Mutating a minibinder against a Bacillota thioesterase-like protein

A phenylalanine on a target loop sits at the centre of this site, with a tyrosine beside it and prolines and polar side chains around the rim. The target is a fluoroacetyl-CoA-specific thioesterase-like domain-containing protein from Bacillota, possibly just one domain of it. Every structure here is a model, and every effect on binding is predicted from those models, not measured.

Target sequence: MIEHNIKEGMIFNFKKLTSPNDSCANAGSPELYFLVSTPAIIHMMIEASSEMLDDLLPKDYITIGVYVDITHENPTLVGEEIVLSTKVVKVNGNELTLEYTGSDAHGVFCKGNYVRRIVNKNKLMENSFKRFSE

Starting binder, 76 residues: MSEELEALARKYGFSEKAIIATKALIEMAKKISDIARVERIVSNAKDVVKHNEPWVKPEHVDEVLDRALEEVKASK

Modelled complex:
Amino acid sequence: MIEHNIKEGMIFNFKKLTSPNDSCANAGSPELYFLVSTPAIIHMMIEASSEMLDDLLPKDYITIGVYVDITHENPTLVGEEIVLSTKVVKVNGNELTLEYTGSDAHGVFCKGNYVRRIVNKNKLMENSFKRFSE
Amino acid sequence: MSEELEALARKYGFSEKAIIATKALIEMAKKISDIARVERIVSNAKDVVKHNEPWVKPEHVDEVLDRALEEVKASK
């Protein structure tokens, strides 16, 4: 059982002015070309989680992603500033459930859940490499 | 998007994906009453095209999208 400072109800707001790298230009239907892509939002969820959580963990512990979902409520254009509001909604031992809401100047454009697990990074590396040793 | 502008975009090397996207952008922008917002949308679109279509000269991207903006403004 590890000791950490992550509490239910903690909130973190991640802001980004979306850039051309965030677009759907390289995947999906042509009509989506100028819109912020699902992978870009997921990447921002990862960034927000790390920024929120990493300093709250004891030495040698990190979080890894276990589950992600996203619902696109509305499209948002590349060039819009977005806020990804992240809330810790459940802490169950080493498992953290985060709830995300993405907003731009026009309102909510996405919602999602992101489950991360607290792991010892040395054990993670040791166990992961066993998978490749055969 | 006029046939003339579409032909110009092809001449300048826009991908078919970028041409279809530009058509969709024009139709969306026609529905936006705030001209300053339309101008920002088009300006940001130039950056997206320049990033993703590096074989197209930047001044040609600017020309196509400036003319797309003119078509949007003319529709109002």

The binder meets the target through helices 2 and 3. Each candidate mutates the running best and is compared with it. Mutations always refer to the binder.

Candidate 1. A21W + M28Y enlarges two helix 2 residues: A21 rests against target Y33 and F34, and M28 against target L77. The predicted loss is large, and the starting design stays. The model cannot place this binder reliably. Crowding is a likely cause, though either ring could be responsible.

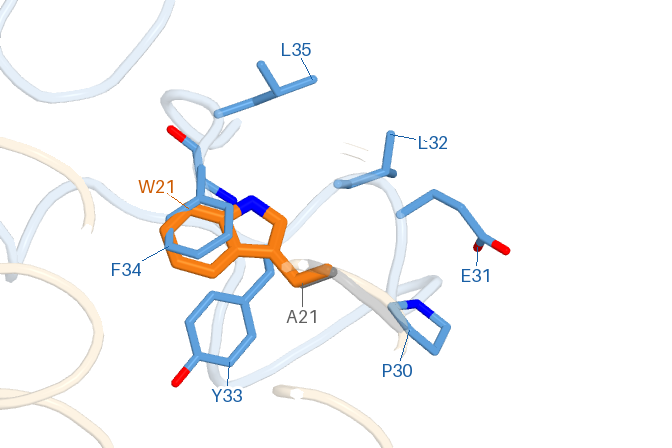
A21W laid onto the earlier pose near target P30, Y33 and F34, with the old side chain gray, the new one orange and target residues blue. The close-ups each come from a single predicted structure, whose polar contacts are dashed; only those that persist from model to model count as bonds in the text.

Candidate 2. R37M + N52E alters helix 3, where R37 hydrogen-bonds to target H106 and N52 touches target A25. The ranking hardly moves, and neither mutation is kept. M37 leans on H106, while E52 touches A25, reaches target Y33 and hydrogen-bonds to target N26. Binder R40 gains a salt bridge with target E80, but binder K17 loses its bond to the target G28 backbone. These changes may cancel.

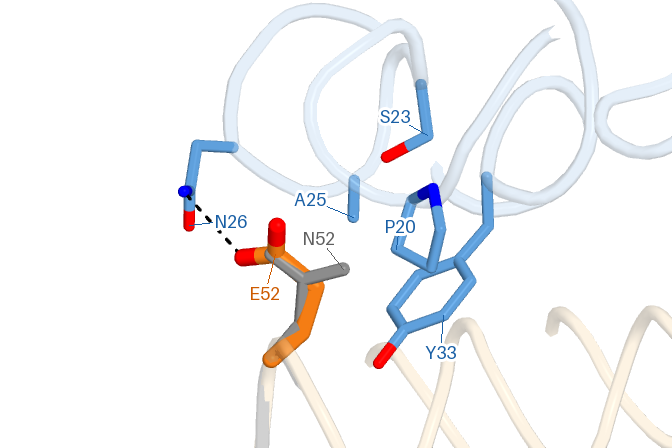
N52E with target P20, S23, A25, N26 and Y33.

Candidate 3. V49M lengthens a helix 3 residue that contacts target F34. Predicted affinity is about the same, so valine stays. M49 reaches target Y33 as well, while binder A18 loses touch with that ring, suggesting that one contact simply replaces another.

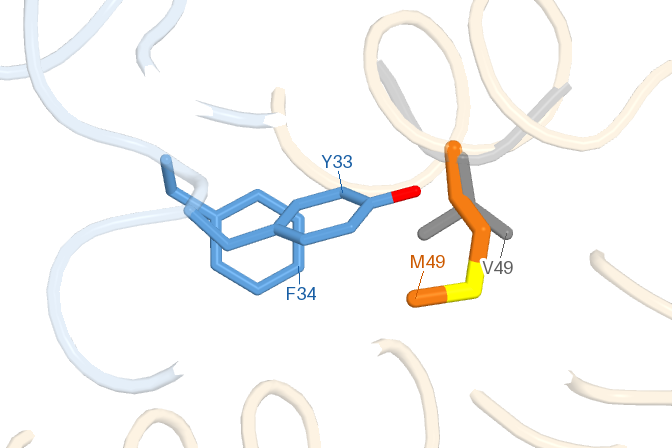
V49M beside target Y33 and F34.

Candidate 4. V38I + N52H pairs two helix 3 mutations. V38 has no steady target contact, and N52 lies against target A25. The pair is superior by the score and becomes the running best. H52 keeps A25 and hydrogen-bonds to target S23, N26 and the P20 backbone, while I38 stays off the interface. An imidazole can both donate and accept hydrogen bonds, making histidine the likelier contributor, though it is not tested alone.

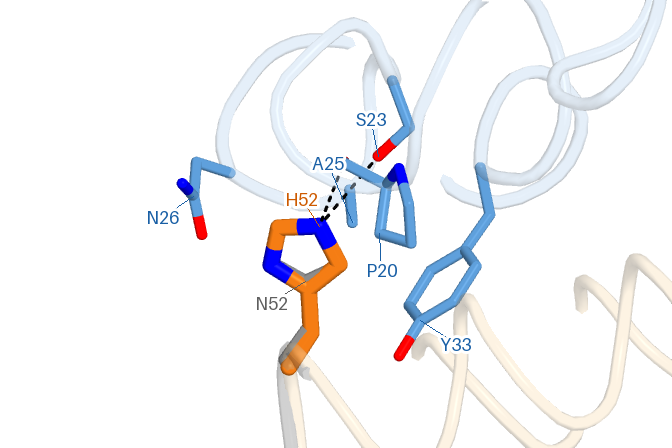
N52H among target P20, S23, A25, N26 and Y33.

Candidate 5. H51V replaces a helix 3 histidine that touches target P20 and hydrogen-bonds to target N21. The score is essentially level, and H51 remains. Valine holds the P20 contact without the hydrogen bond, so that bond probably adds little.

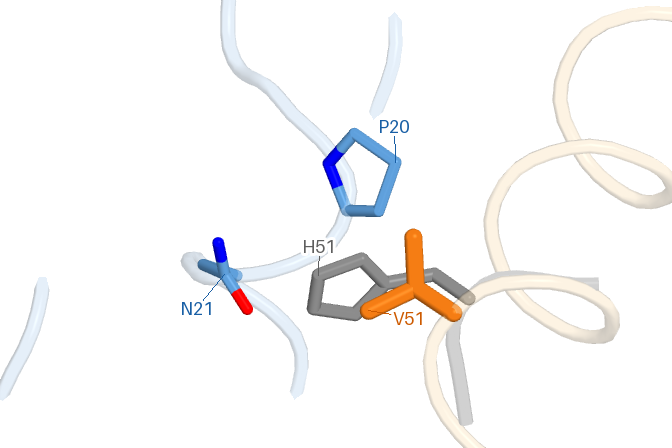
H51V next to target P20 and N21.

Candidate 6. K17D reverses the charge of a helix 2 residue lying against target P30 and Y33. There is no clear predicted gain or loss, and lysine is retained. D17 touches the same residues, which suggests that a positive charge is not required here.

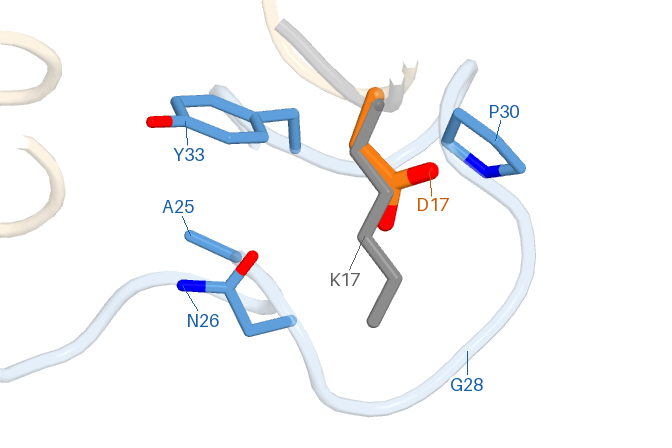
K17D near target A25, G28, P30 and Y33.

Candidate 7. K17L + R37L puts leucine in place of K17, beside target P30 and Y33, and of R37, which here rests on target H106. The candidate ranks far worse and is dropped. L17 keeps its neighbours, but L37 makes no steady target contact. Binder I20 also loses target E31, although binder R40 pairs with target E80. Losing H106 and E31 may matter, but the two leucines cannot be judged separately.

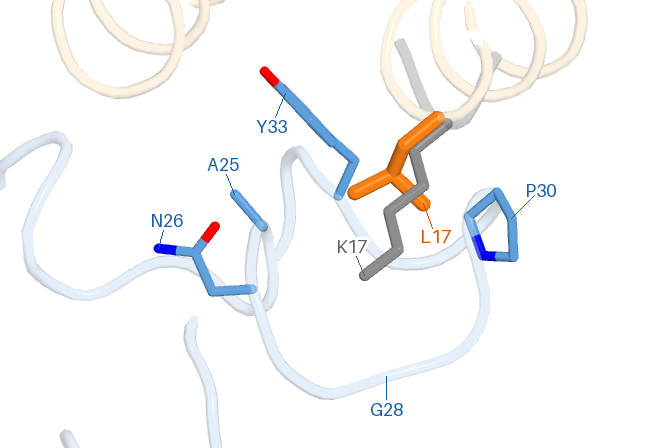
K17L near target A25, G28, P30 and Y33.

Candidate 8. I20W + N44L changes I20 on helix 2, which contacts target P30 and E31, and N44 on helix 3, which contacts target G79. Predicted affinity is much lower, and the running best stands. W20 keeps P30 but loses E31, while L44 still meets G79. The indole may fit poorly, or leucine may be a poor substitute for a polar amide.

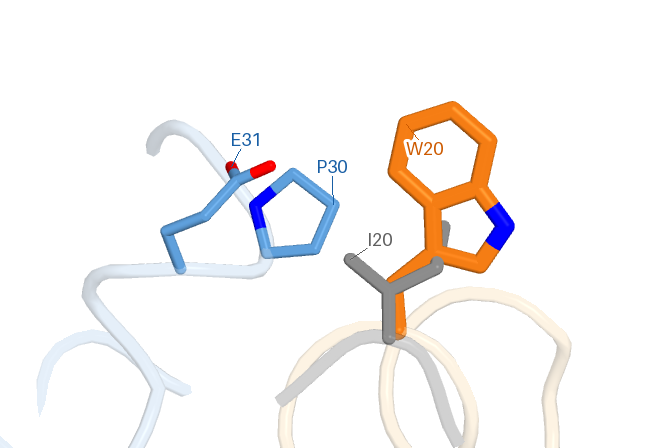
I20W with target P30 and E31.

Candidate 9. N44Q + V49F enlarges helix 3 residues that face target G79 and F34, respectively. By the score this is far inferior, and it is set aside. Q44 retains G79, and F49 adds target Y33 as binder A18 loses it. The tolerated V49M makes the same exchange, so contacts alone do not explain the drop. A rigid ring may fit less easily than methionine, or the cost may lie at position 44.

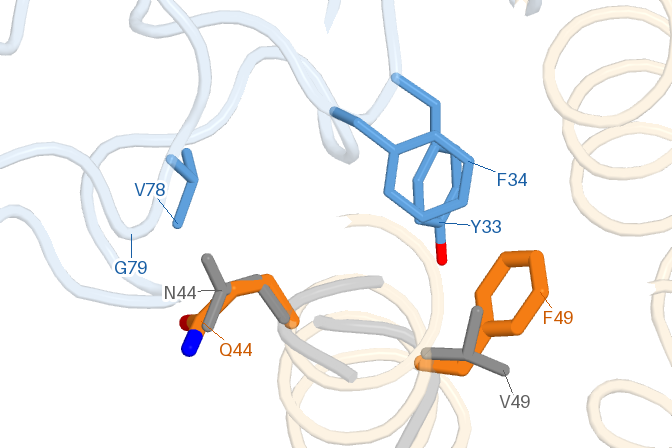
V49F + N44Q with target Y33, F34, V78 and G79.

Candidate 10. K17L + A45V mutates K17, next to target P30 and Y33, and A45, which sits on helix 3 against target F34. A large predicted loss rules it out. No dependable binding pose emerges. K17L still allows a pose in candidate 7, so suspicion falls on valine's branched side chain crowding F34.

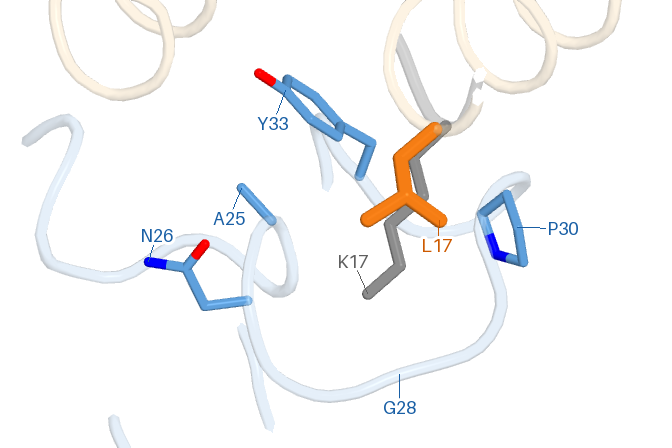
K17L shown with target A25, G28, P30 and Y33.

Candidate 11. L25R + A45Q swaps two nonpolar contacts of target F34, on helices 2 and 3, for long polar side chains. It ranks much worse and is discarded. Again the model finds no convincing placement. Burying a charge or an amide against a phenyl ring is plausibly costly, as is the added bulk.

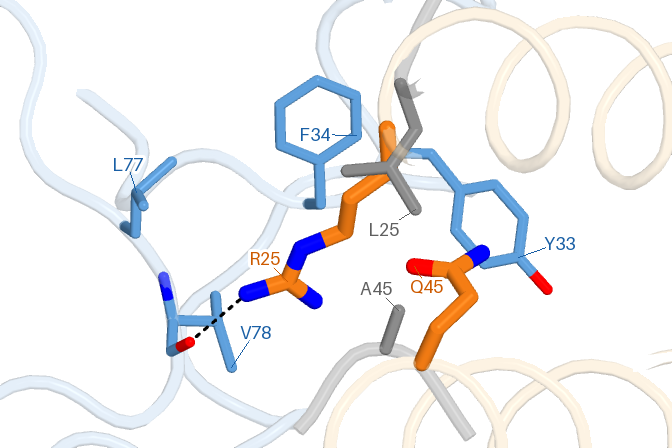
L25R + A45Q with target Y33, F34, L77 and V78.

Candidate 12. I20A + H52Q trims I20, which touches target P30 and E31, and replaces H52, which bonds to target S23, N26 and the P20 backbone. Predicted affinity is lower, so neither mutation carries forward. A20 loses E31. Q52 keeps P20, S23 and A25 and touches target Y33, but gives up the N26 bond. Either missing contact could contribute.

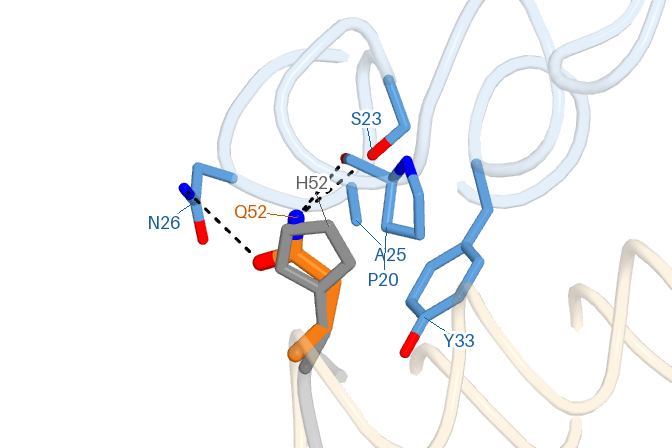
H52Q among target P20, S23, A25, N26 and Y33.

Candidate 13. A21G + L65M removes the methyl group facing target Y33 and F34 and changes a helix 4 leucine with no steady target contact. The result is a predicted gain, and this becomes the running best. G21 forms a backbone-to-backbone hydrogen bond with target P30, while M65 only grazes F34. Glycine usually costs helix stability, but here it may let the chains approach more closely. Neither mutation is isolated.

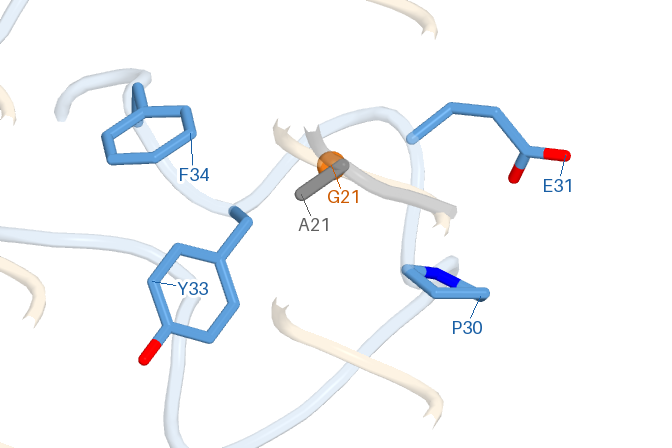
A21G near target P30, E31, Y33 and F34.

Candidate 14. V48L extends a helix 3 residue nestled among target P20, Y33, F34 and V78. It ranks worse, and valine stays. L48 keeps those neighbours and adds target S23, while binder R37 gains packing against target H106. The added contacts do not explain the loss; perhaps valine already fills the hollow and leucine strains it.

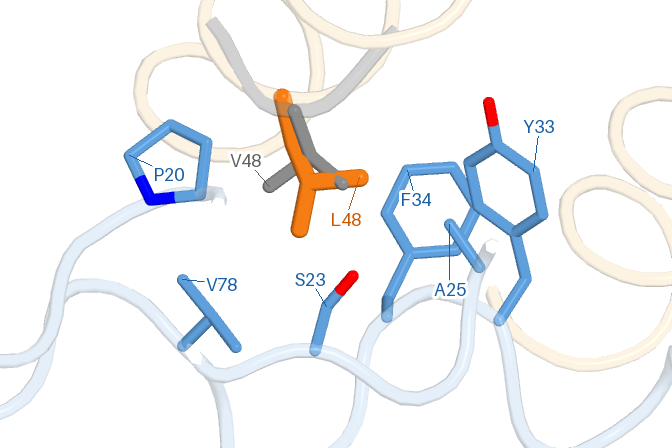
V48L surrounded by target P20, S23, Y33, F34 and V78.

Candidate 15. R40Q + A45D changes R40 on helix 3, now in a salt bridge with target E80, and A45, against target F34. Predicted affinity is far lower, and the pair is rejected. The binder's placement becomes uncertain. Removing the salt bridge may contribute, but a carboxylate beside F34 is the stronger suspect, since every candidate that enlarges A45 lacks a reliable pose.

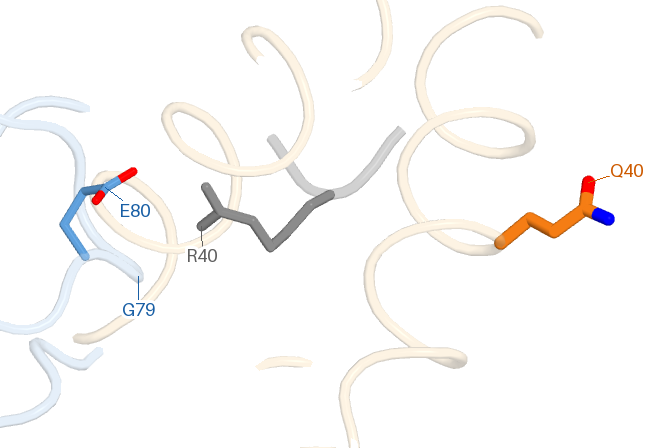
R40Q laid onto the earlier pose near target G79 and E80.

Candidate 16. R37Y replaces the helix 3 arginine that hydrogen-bonds to target H106. This single mutation is superior by the score and is kept. Y37 lies against H106 and hydrogen-bonds to both it and target E80. Tyrosine probably suits this spot because it combines a flat packing surface with a hydroxyl, a pairing that methionine and leucine lack.

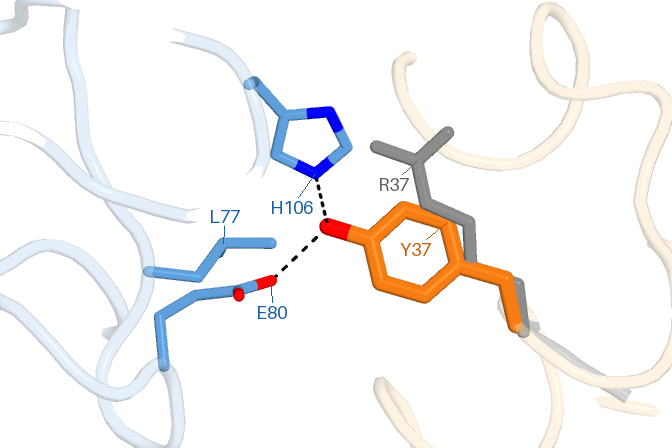
R37Y with target L77, E80 and H106.

Candidate 16 is the best overall, carrying A21G + R37Y + V38I + N52H + L65M. It ranks far better than the start, and its interface is predicted with confidence.

Final binder: MSEELEALARKYGFSEKAIIGTKALIEMAKKISDIAYIERIVSNAKDVVKHHEPWVKPEHVDEVMDRALEEVKASK

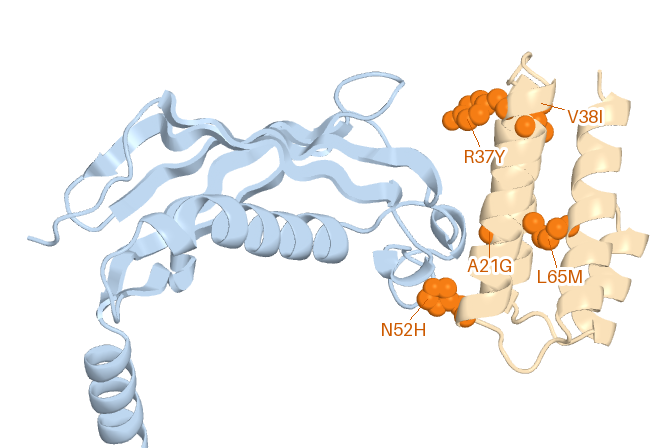
The final complex, with the target pale blue, the binder pale orange and side chains that differ from the start as orange spheres.

The predictions favor a snug, nonpolar cover for target Y33 and F34, supplied by binder A18, L25, A45, V48 and V49. Valine is preferred over leucine at 48, and methionine is tolerated at 49. They also favor very small residues at 21 and 45: glycine by the target P30 backbone and alanine against F34. That evidence comes from paired mutations, as does the case for keeping I20 against target P30 and E31 and N44 against target G79. Binder M28 and I41 cover target L77.

At the rim, the predictions favor rings that can hydrogen-bond: tyrosine at 37 for target E80 and H106, and, less directly shown, histidine at 52 for target S23, N26 and the P20 backbone. Position 51 accepts valine and position 17 aspartate, although both candidates with leucine at 17 rank far worse. The main things to avoid are extra bulk at 21, 45 and 48 and polar or charged groups pressed against F34.